The target is the ThiamineS protein from Gammaproteobacteria.

Target sequence: MKITVKLFAGLRRYLPTGTTSEGLIMALSEAESPHQVLERFNLPRNQVHLLLINGIFIEPVDRDRPILKEGDVLAVWPPVAGG

Starting minibinder sequence: MSVAEMRRLIFSMLEQPDDILMKLVALGDEEGLRKQNRVMIAAFAVMKFLGKVGENEAAYRRGVRDMESYVSQGEKILREAEARQ

A model of the two together, with the target as the first chain:
Amino acid sequence: MKITVKLFAGLRRYLPTGTTSEGLIMALSEAESPHQVLERFNLPRNQVHLLLINGIFIEPVDRDRPILKEGDVLAVWPPVAGG
Amino acid sequence: MSVAEMRRLIFSMLEQPDDILMKLVALGDEEGLRKQNRVMIAAFAVMKFLGKVGENEAAYRRGVRDMESYVSQGEKILREAEARQ
């Protein structure tokens, strides 16, 4: 199955060089959790603040559940200073 | 407009304030960055709230209006920062 990963703000530095604003397409061999996918980027868990699947906010308690499906768009923003 | 269409529009609009934030980083404009960070915090609050409302059409219409306002605020912040260059 394939998903699209988009990282924003300072998290853009964790994406491969040349990744466009359309995001990074990733092949998954099975249903994976958001955190399983993000570990591949070496993205620290404390940098995961706003997490959306297809534009829907995913509560932190659900981020270790294997909820990603074919064609999903996973988008992540870090904590914002001052907030 | 359906809830699904509004959700996609809101997500698309959320990307624009982020692009503005990155442009402000590139300019090194401290005042613009402080202002845009506040816009991002407000935009995040909208997204978190909408995650709790299910298919509530009125809530999503409010979310569209709020995001339009945040895009507009971000555009003004960027214009002002560019004028300070």

All structures and effects on binding described here are computed predictions, not laboratory measurements.

The first variant, I41K in binder helix 2, is predicted to be neutral. I41 rests against target V80 and G83, and the lysine keeps only the V80 contact, which suggests that touching G83 matters little. The starting design remains the best so far.

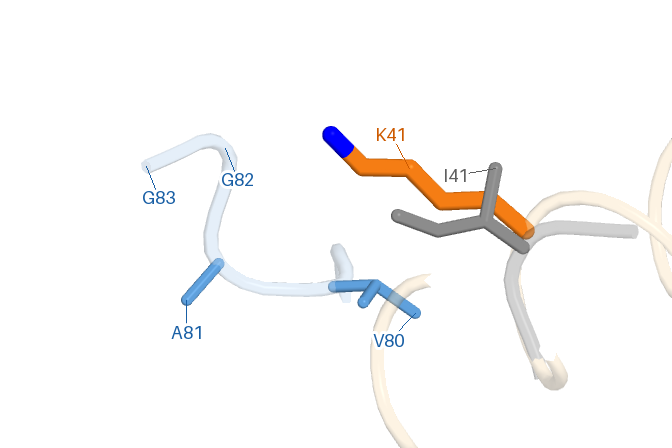
Binder change I41K beside target V80, A81, G82 and G83, with the old side chain in gray, the new one in orange and target residues in blue. Throughout, dashed lines are the polar contacts of just the one model drawn; a bond that most other predictions lack is treated as absent in the text.

With G63A in binder helix 3, predicted binding is essentially unchanged. Neither glycine nor alanine makes steady contact with the target here, and the change is not kept.

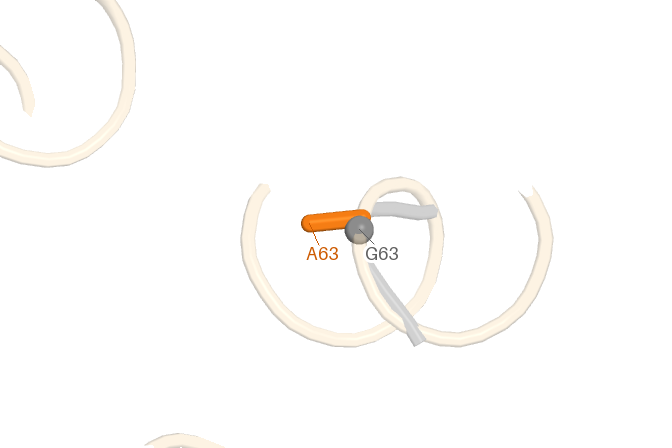
Binder change G63A, with no target residue near enough to be drawn.

L14Y, in binder helix 1, makes the modelled interaction much weaker. L14 packs against target W77, whereas the tyrosine variant cannot be placed on the target with confidence. The space beside W77 may suit a compact aliphatic side chain better than a larger ring bearing a polar hydroxyl.

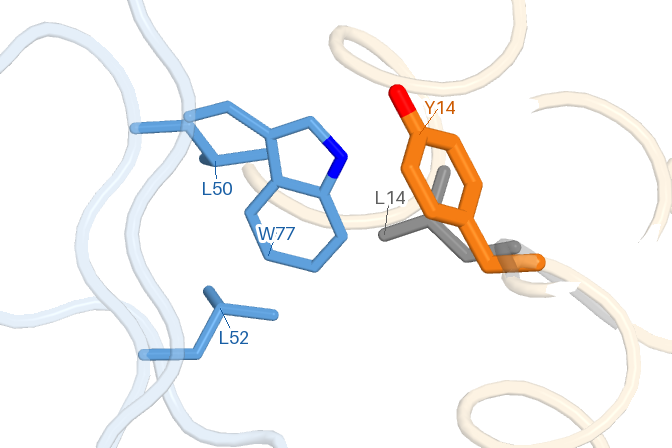
Binder change L14Y with target L50, L52 and W77.

D18Y, also in helix 1, is predicted to be strongly deleterious. D18 touches target F8, forms a salt bridge with R12, and hydrogen-bonds to W77 and the backbone of A9. The variant has no reliable bound arrangement, probably because a bulky, uncharged ring cannot reproduce the polar network of a short carboxylate.

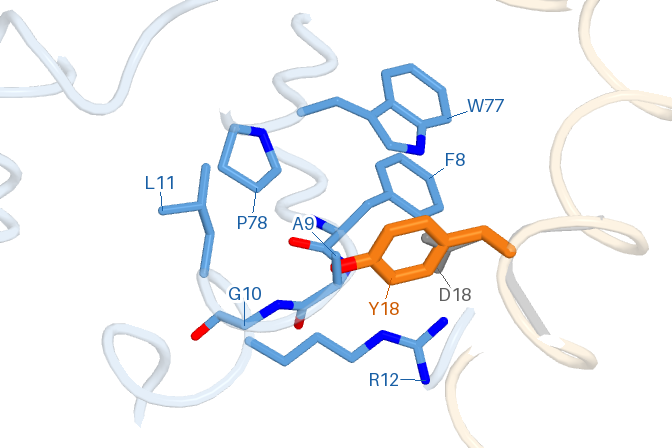
Binder change D18Y, overlaid on the earlier design's pose, with target residues including F8, A9, R12 and W77.

Predicted binding is weaker with I10A in binder helix 1. Neither residue touches the target consistently, so the contacts do not explain the loss. One possibility is that the larger isoleucine supports the binder's own helical packing.

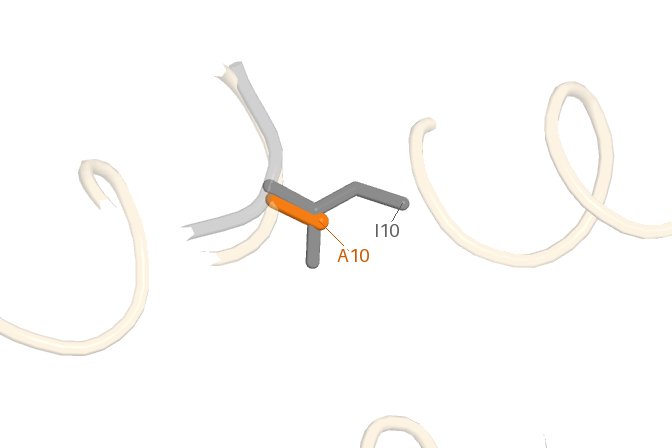
Binder change I10A, with no target residue close enough to show.

The next variant combines R7Y in helix 1 with F44R in helix 2, and the modelled interaction gets much weaker. Binder R7 originally lies against target G55 and I56, and binder F44 against target H49, L50, W77 and V80. No dependable binding mode emerges for the variant. Placing a charge in the largely nonpolar site of F44 is a plausible cause, but the two changes cannot be separated.

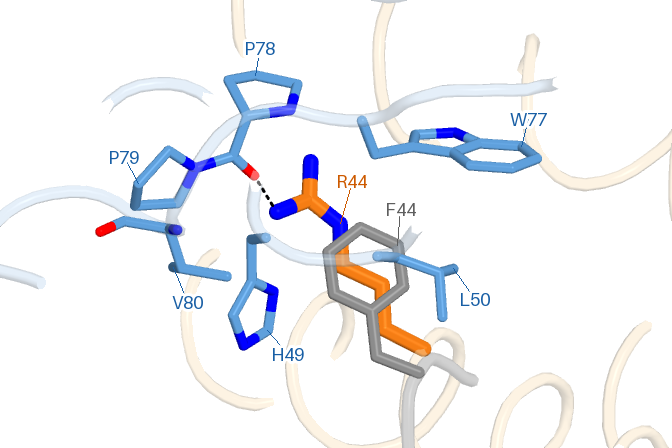
Binder change F44R among target residues including H49, L50, W77 and V80.

Together, R7H and D19H in helix 1 are predicted to be harmful. H7 retains the contacts with target G55 and I56 and adds a hydrogen bond to the G55 backbone, while H19 loses the salt bridge that D19 makes with target R12. Binder F11 also trades its contact with target W77 for one with N54. These losses may outweigh the new hydrogen bond, although neither change is tested alone.

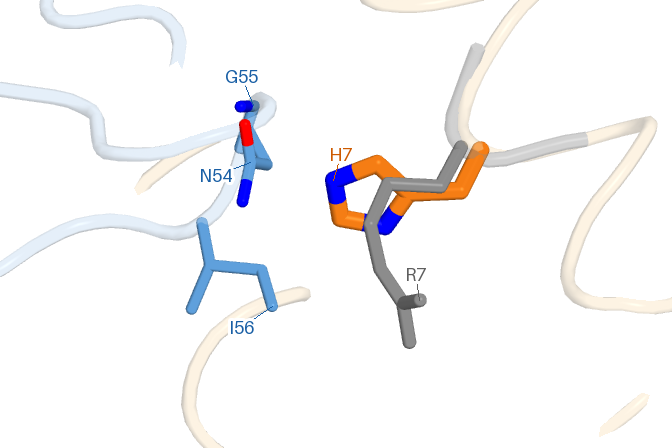
Binder change R7H next to target N54, G55 and I56.

E15K, in helix 1, is predicted to be harmless. E15 forms a salt bridge with target K6 and leans on target F8. The lysine keeps the F8 contact but puts a positive charge near K6. Tolerance of this reversal suggests that the salt bridge contributes little. With no gain, the change is not carried forward.

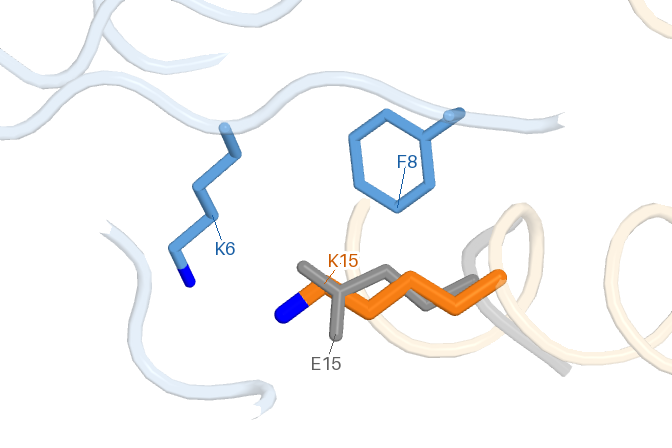
Binder change E15K with target K6 and F8.

With D18V in helix 1, predicted binding is far weaker, and the binder finds no well-defined position on the target. Valine is close to aspartate in size but cannot make its polar bonds to target A9, R12 and W77. Taken with D18Y, this points to the loss of the carboxylate more than to added bulk.

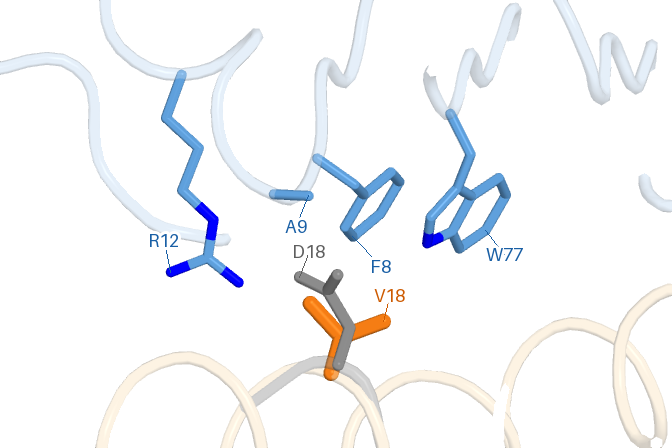
Binder change D18V, superimposed on the earlier design's pose, with target F8, A9, R12 and W77.

The modelled interaction gets weaker with E15W in helix 1. The tryptophan still touches target F8 and reaches S21, but gives up the salt bridge with K6. Since E15K loses that bridge without penalty, the bulk or shape of the indole is the likelier problem.

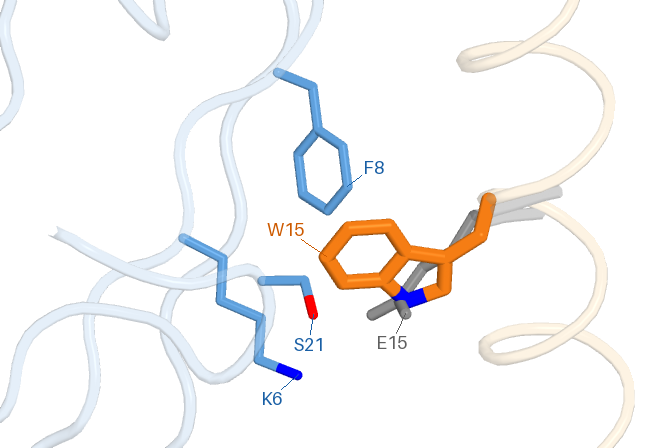
Binder change E15W with target K6, F8 and S21.

Pairing D18K with M22E in helix 1 is predicted to be highly deleterious. K18 stays against target F8, but loses the hydrogen bonds to A9 and W77 and brings a like charge close to R12. E22 exchanges the methionine's contact with target A9 for a salt bridge to R12. The individual effects are unresolved, but an acid one turn along the helix appears unable to stand in for D18.

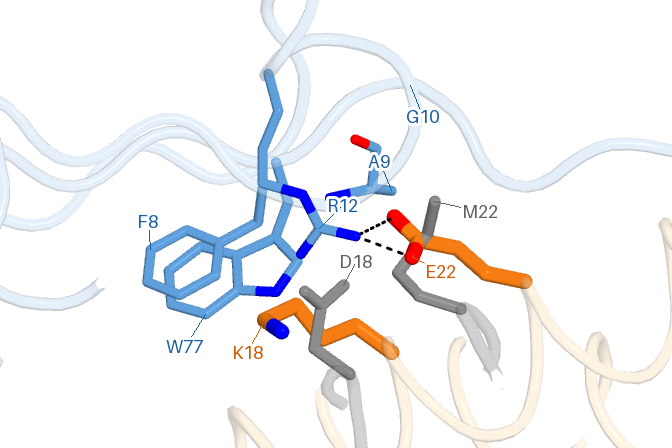
Binder changes D18K and M22E with target F8, A9, G10, R12 and W77.

F11H, in helix 1, makes predicted binding much weaker. F11 covers a hydrophobic patch formed by target L52, A75 and W77, whereas the histidine contacts only target G55. The smaller, more polar ring seems a poor match for that patch. The starting design is still the best so far.

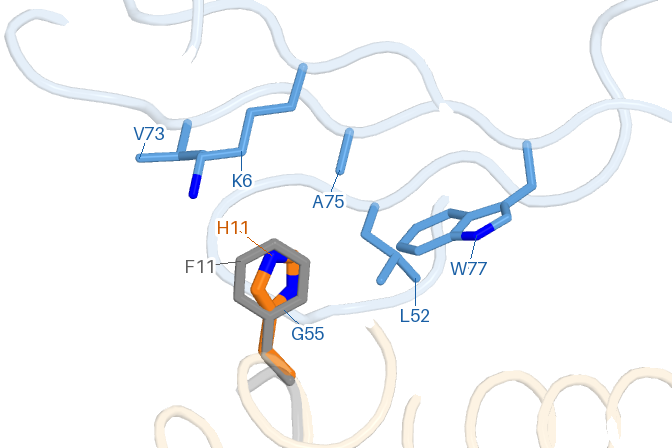
Binder change F11H with target residues including L52, G55, A75 and W77.

A variant with M13L in helix 1 and I41K in helix 2 is predicted to be beneficial. Position 13 has no steady target contact before or after, and K41 again keeps target V80 while losing G83. Elsewhere, binder F11 gains a contact with target K6. Because I41K alone is neutral, the gain probably depends on M13L, by itself or together with K41, perhaps through a small adjustment of helix 1. Both changes are carried forward in the new best design so far.

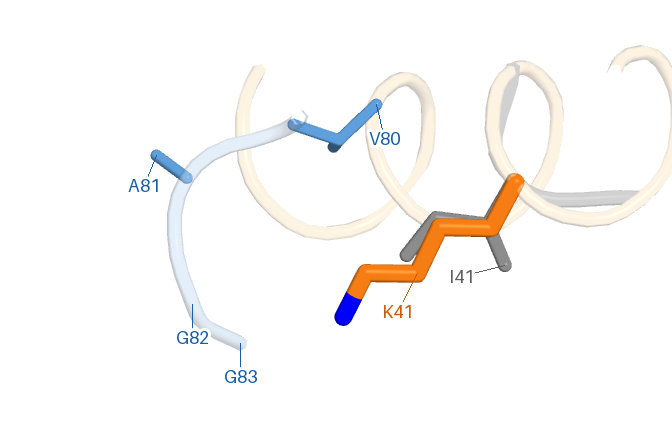
Binder change I41K alongside target V80, A81, G82 and G83.

Adding P17L in helix 1 makes the modelled interaction much stronger. Neither proline nor leucine steadily touches the target, but the neighbouring binder D18 now packs against target W77 as well as hydrogen-bonding to it. Proline lacks a backbone amide hydrogen and tends to distort helices, so leucine may regularize this turn and seat D18 better. This variant becomes the best design so far.

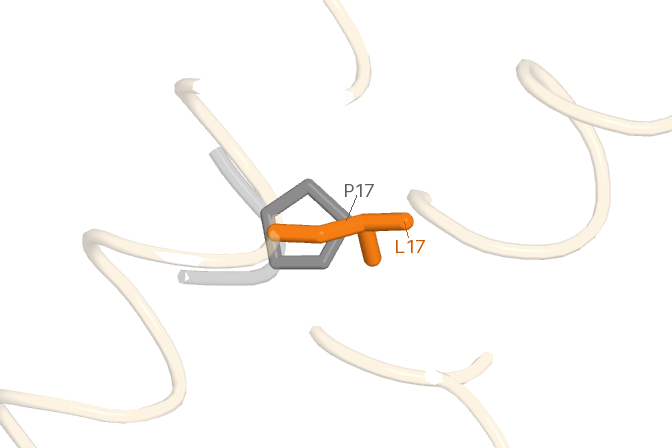
Binder change P17L, with no target residue within drawing range.

K41S, in helix 2, leaves predicted binding about the same. In the best design so far, K41 lies against target V80 and hydrogen-bonds to the backbone of G82, while the serine only grazes V80. The lysine's contacts therefore seem dispensable, but the change brings no gain and is not kept.

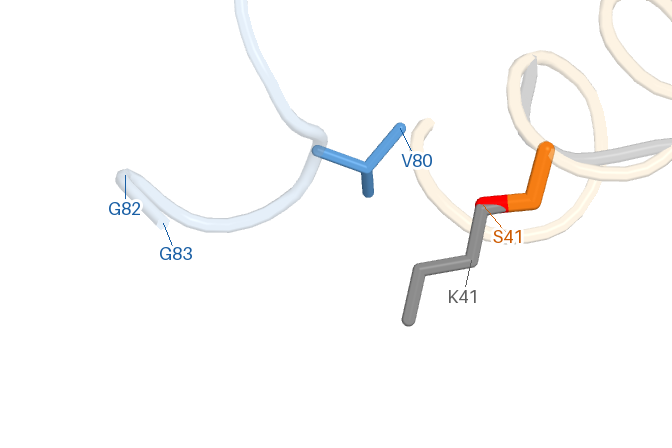
Binder change K41S with target V80, G82 and G83.

The combination of R38P and K41I in helix 2 is predicted to be neutral. Position 38 makes no lasting target contact as either residue, and the restored isoleucine touches target V80 without the hydrogen bond to G82. This again suggests that position 41 is permissive, though the contacts do not explain why a helical proline is tolerated at 38. Neither change is adopted.

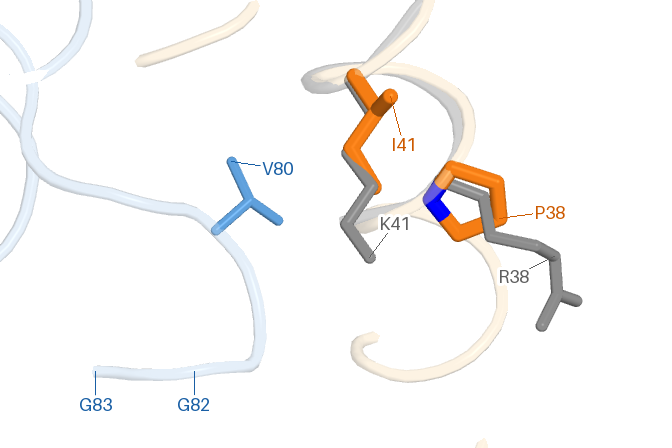
Binder changes K41I and R38P with target V80, G82 and G83.

The best design overall carries M13L, P17L and I41K. Its interface is modelled with confidence, and its predicted binding is much stronger than that of the starting design.

Final sequence: MSVAEMRRLIFSLLEQLDDILMKLVALGDEEGLRKQNRVMKAAFAVMKFLGKVGENEAAYRRGVRDMESYVSQGEKILREAEARQ

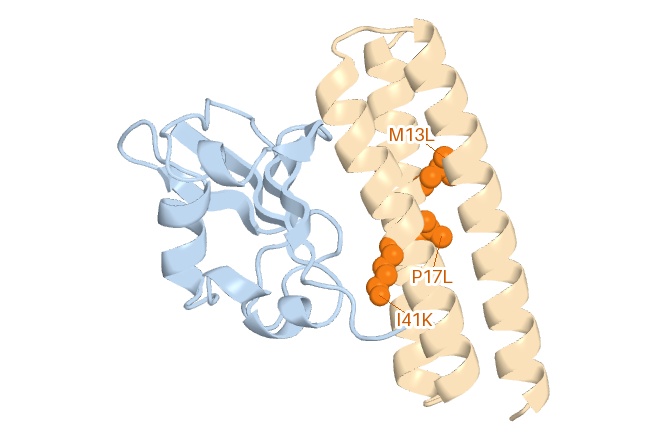
The whole final complex, with the target in pale blue, the binder in pale orange and side chains that differ from the start as orange spheres.

The predictions favor a binder that covers the target's hydrophobic surface around L50, L52, A75 and W77 with nonpolar side chains: phenylalanine at 11, leucine at 14 and probably phenylalanine at 44, which is changed only as part of a pair. Beside this patch they favor aspartate at binder position 18, where it links target R12, W77 and the A9 backbone. An acid at 19 may also help by pairing with R12.

Behind the interface, the favored binder residues are isoleucine at 10, leucine at 13 (tested only alongside K41) and especially leucine in place of proline at 17, all plausibly supporting helix 1. Position 41 accepts isoleucine, lysine or serine, and position 15 accepts glutamate or lysine. The predictions argue against replacing D18, placing tryptophan at 15, trimming I10 to alanine, or bringing polar or charged groups onto the hydrophobic patch around target W77.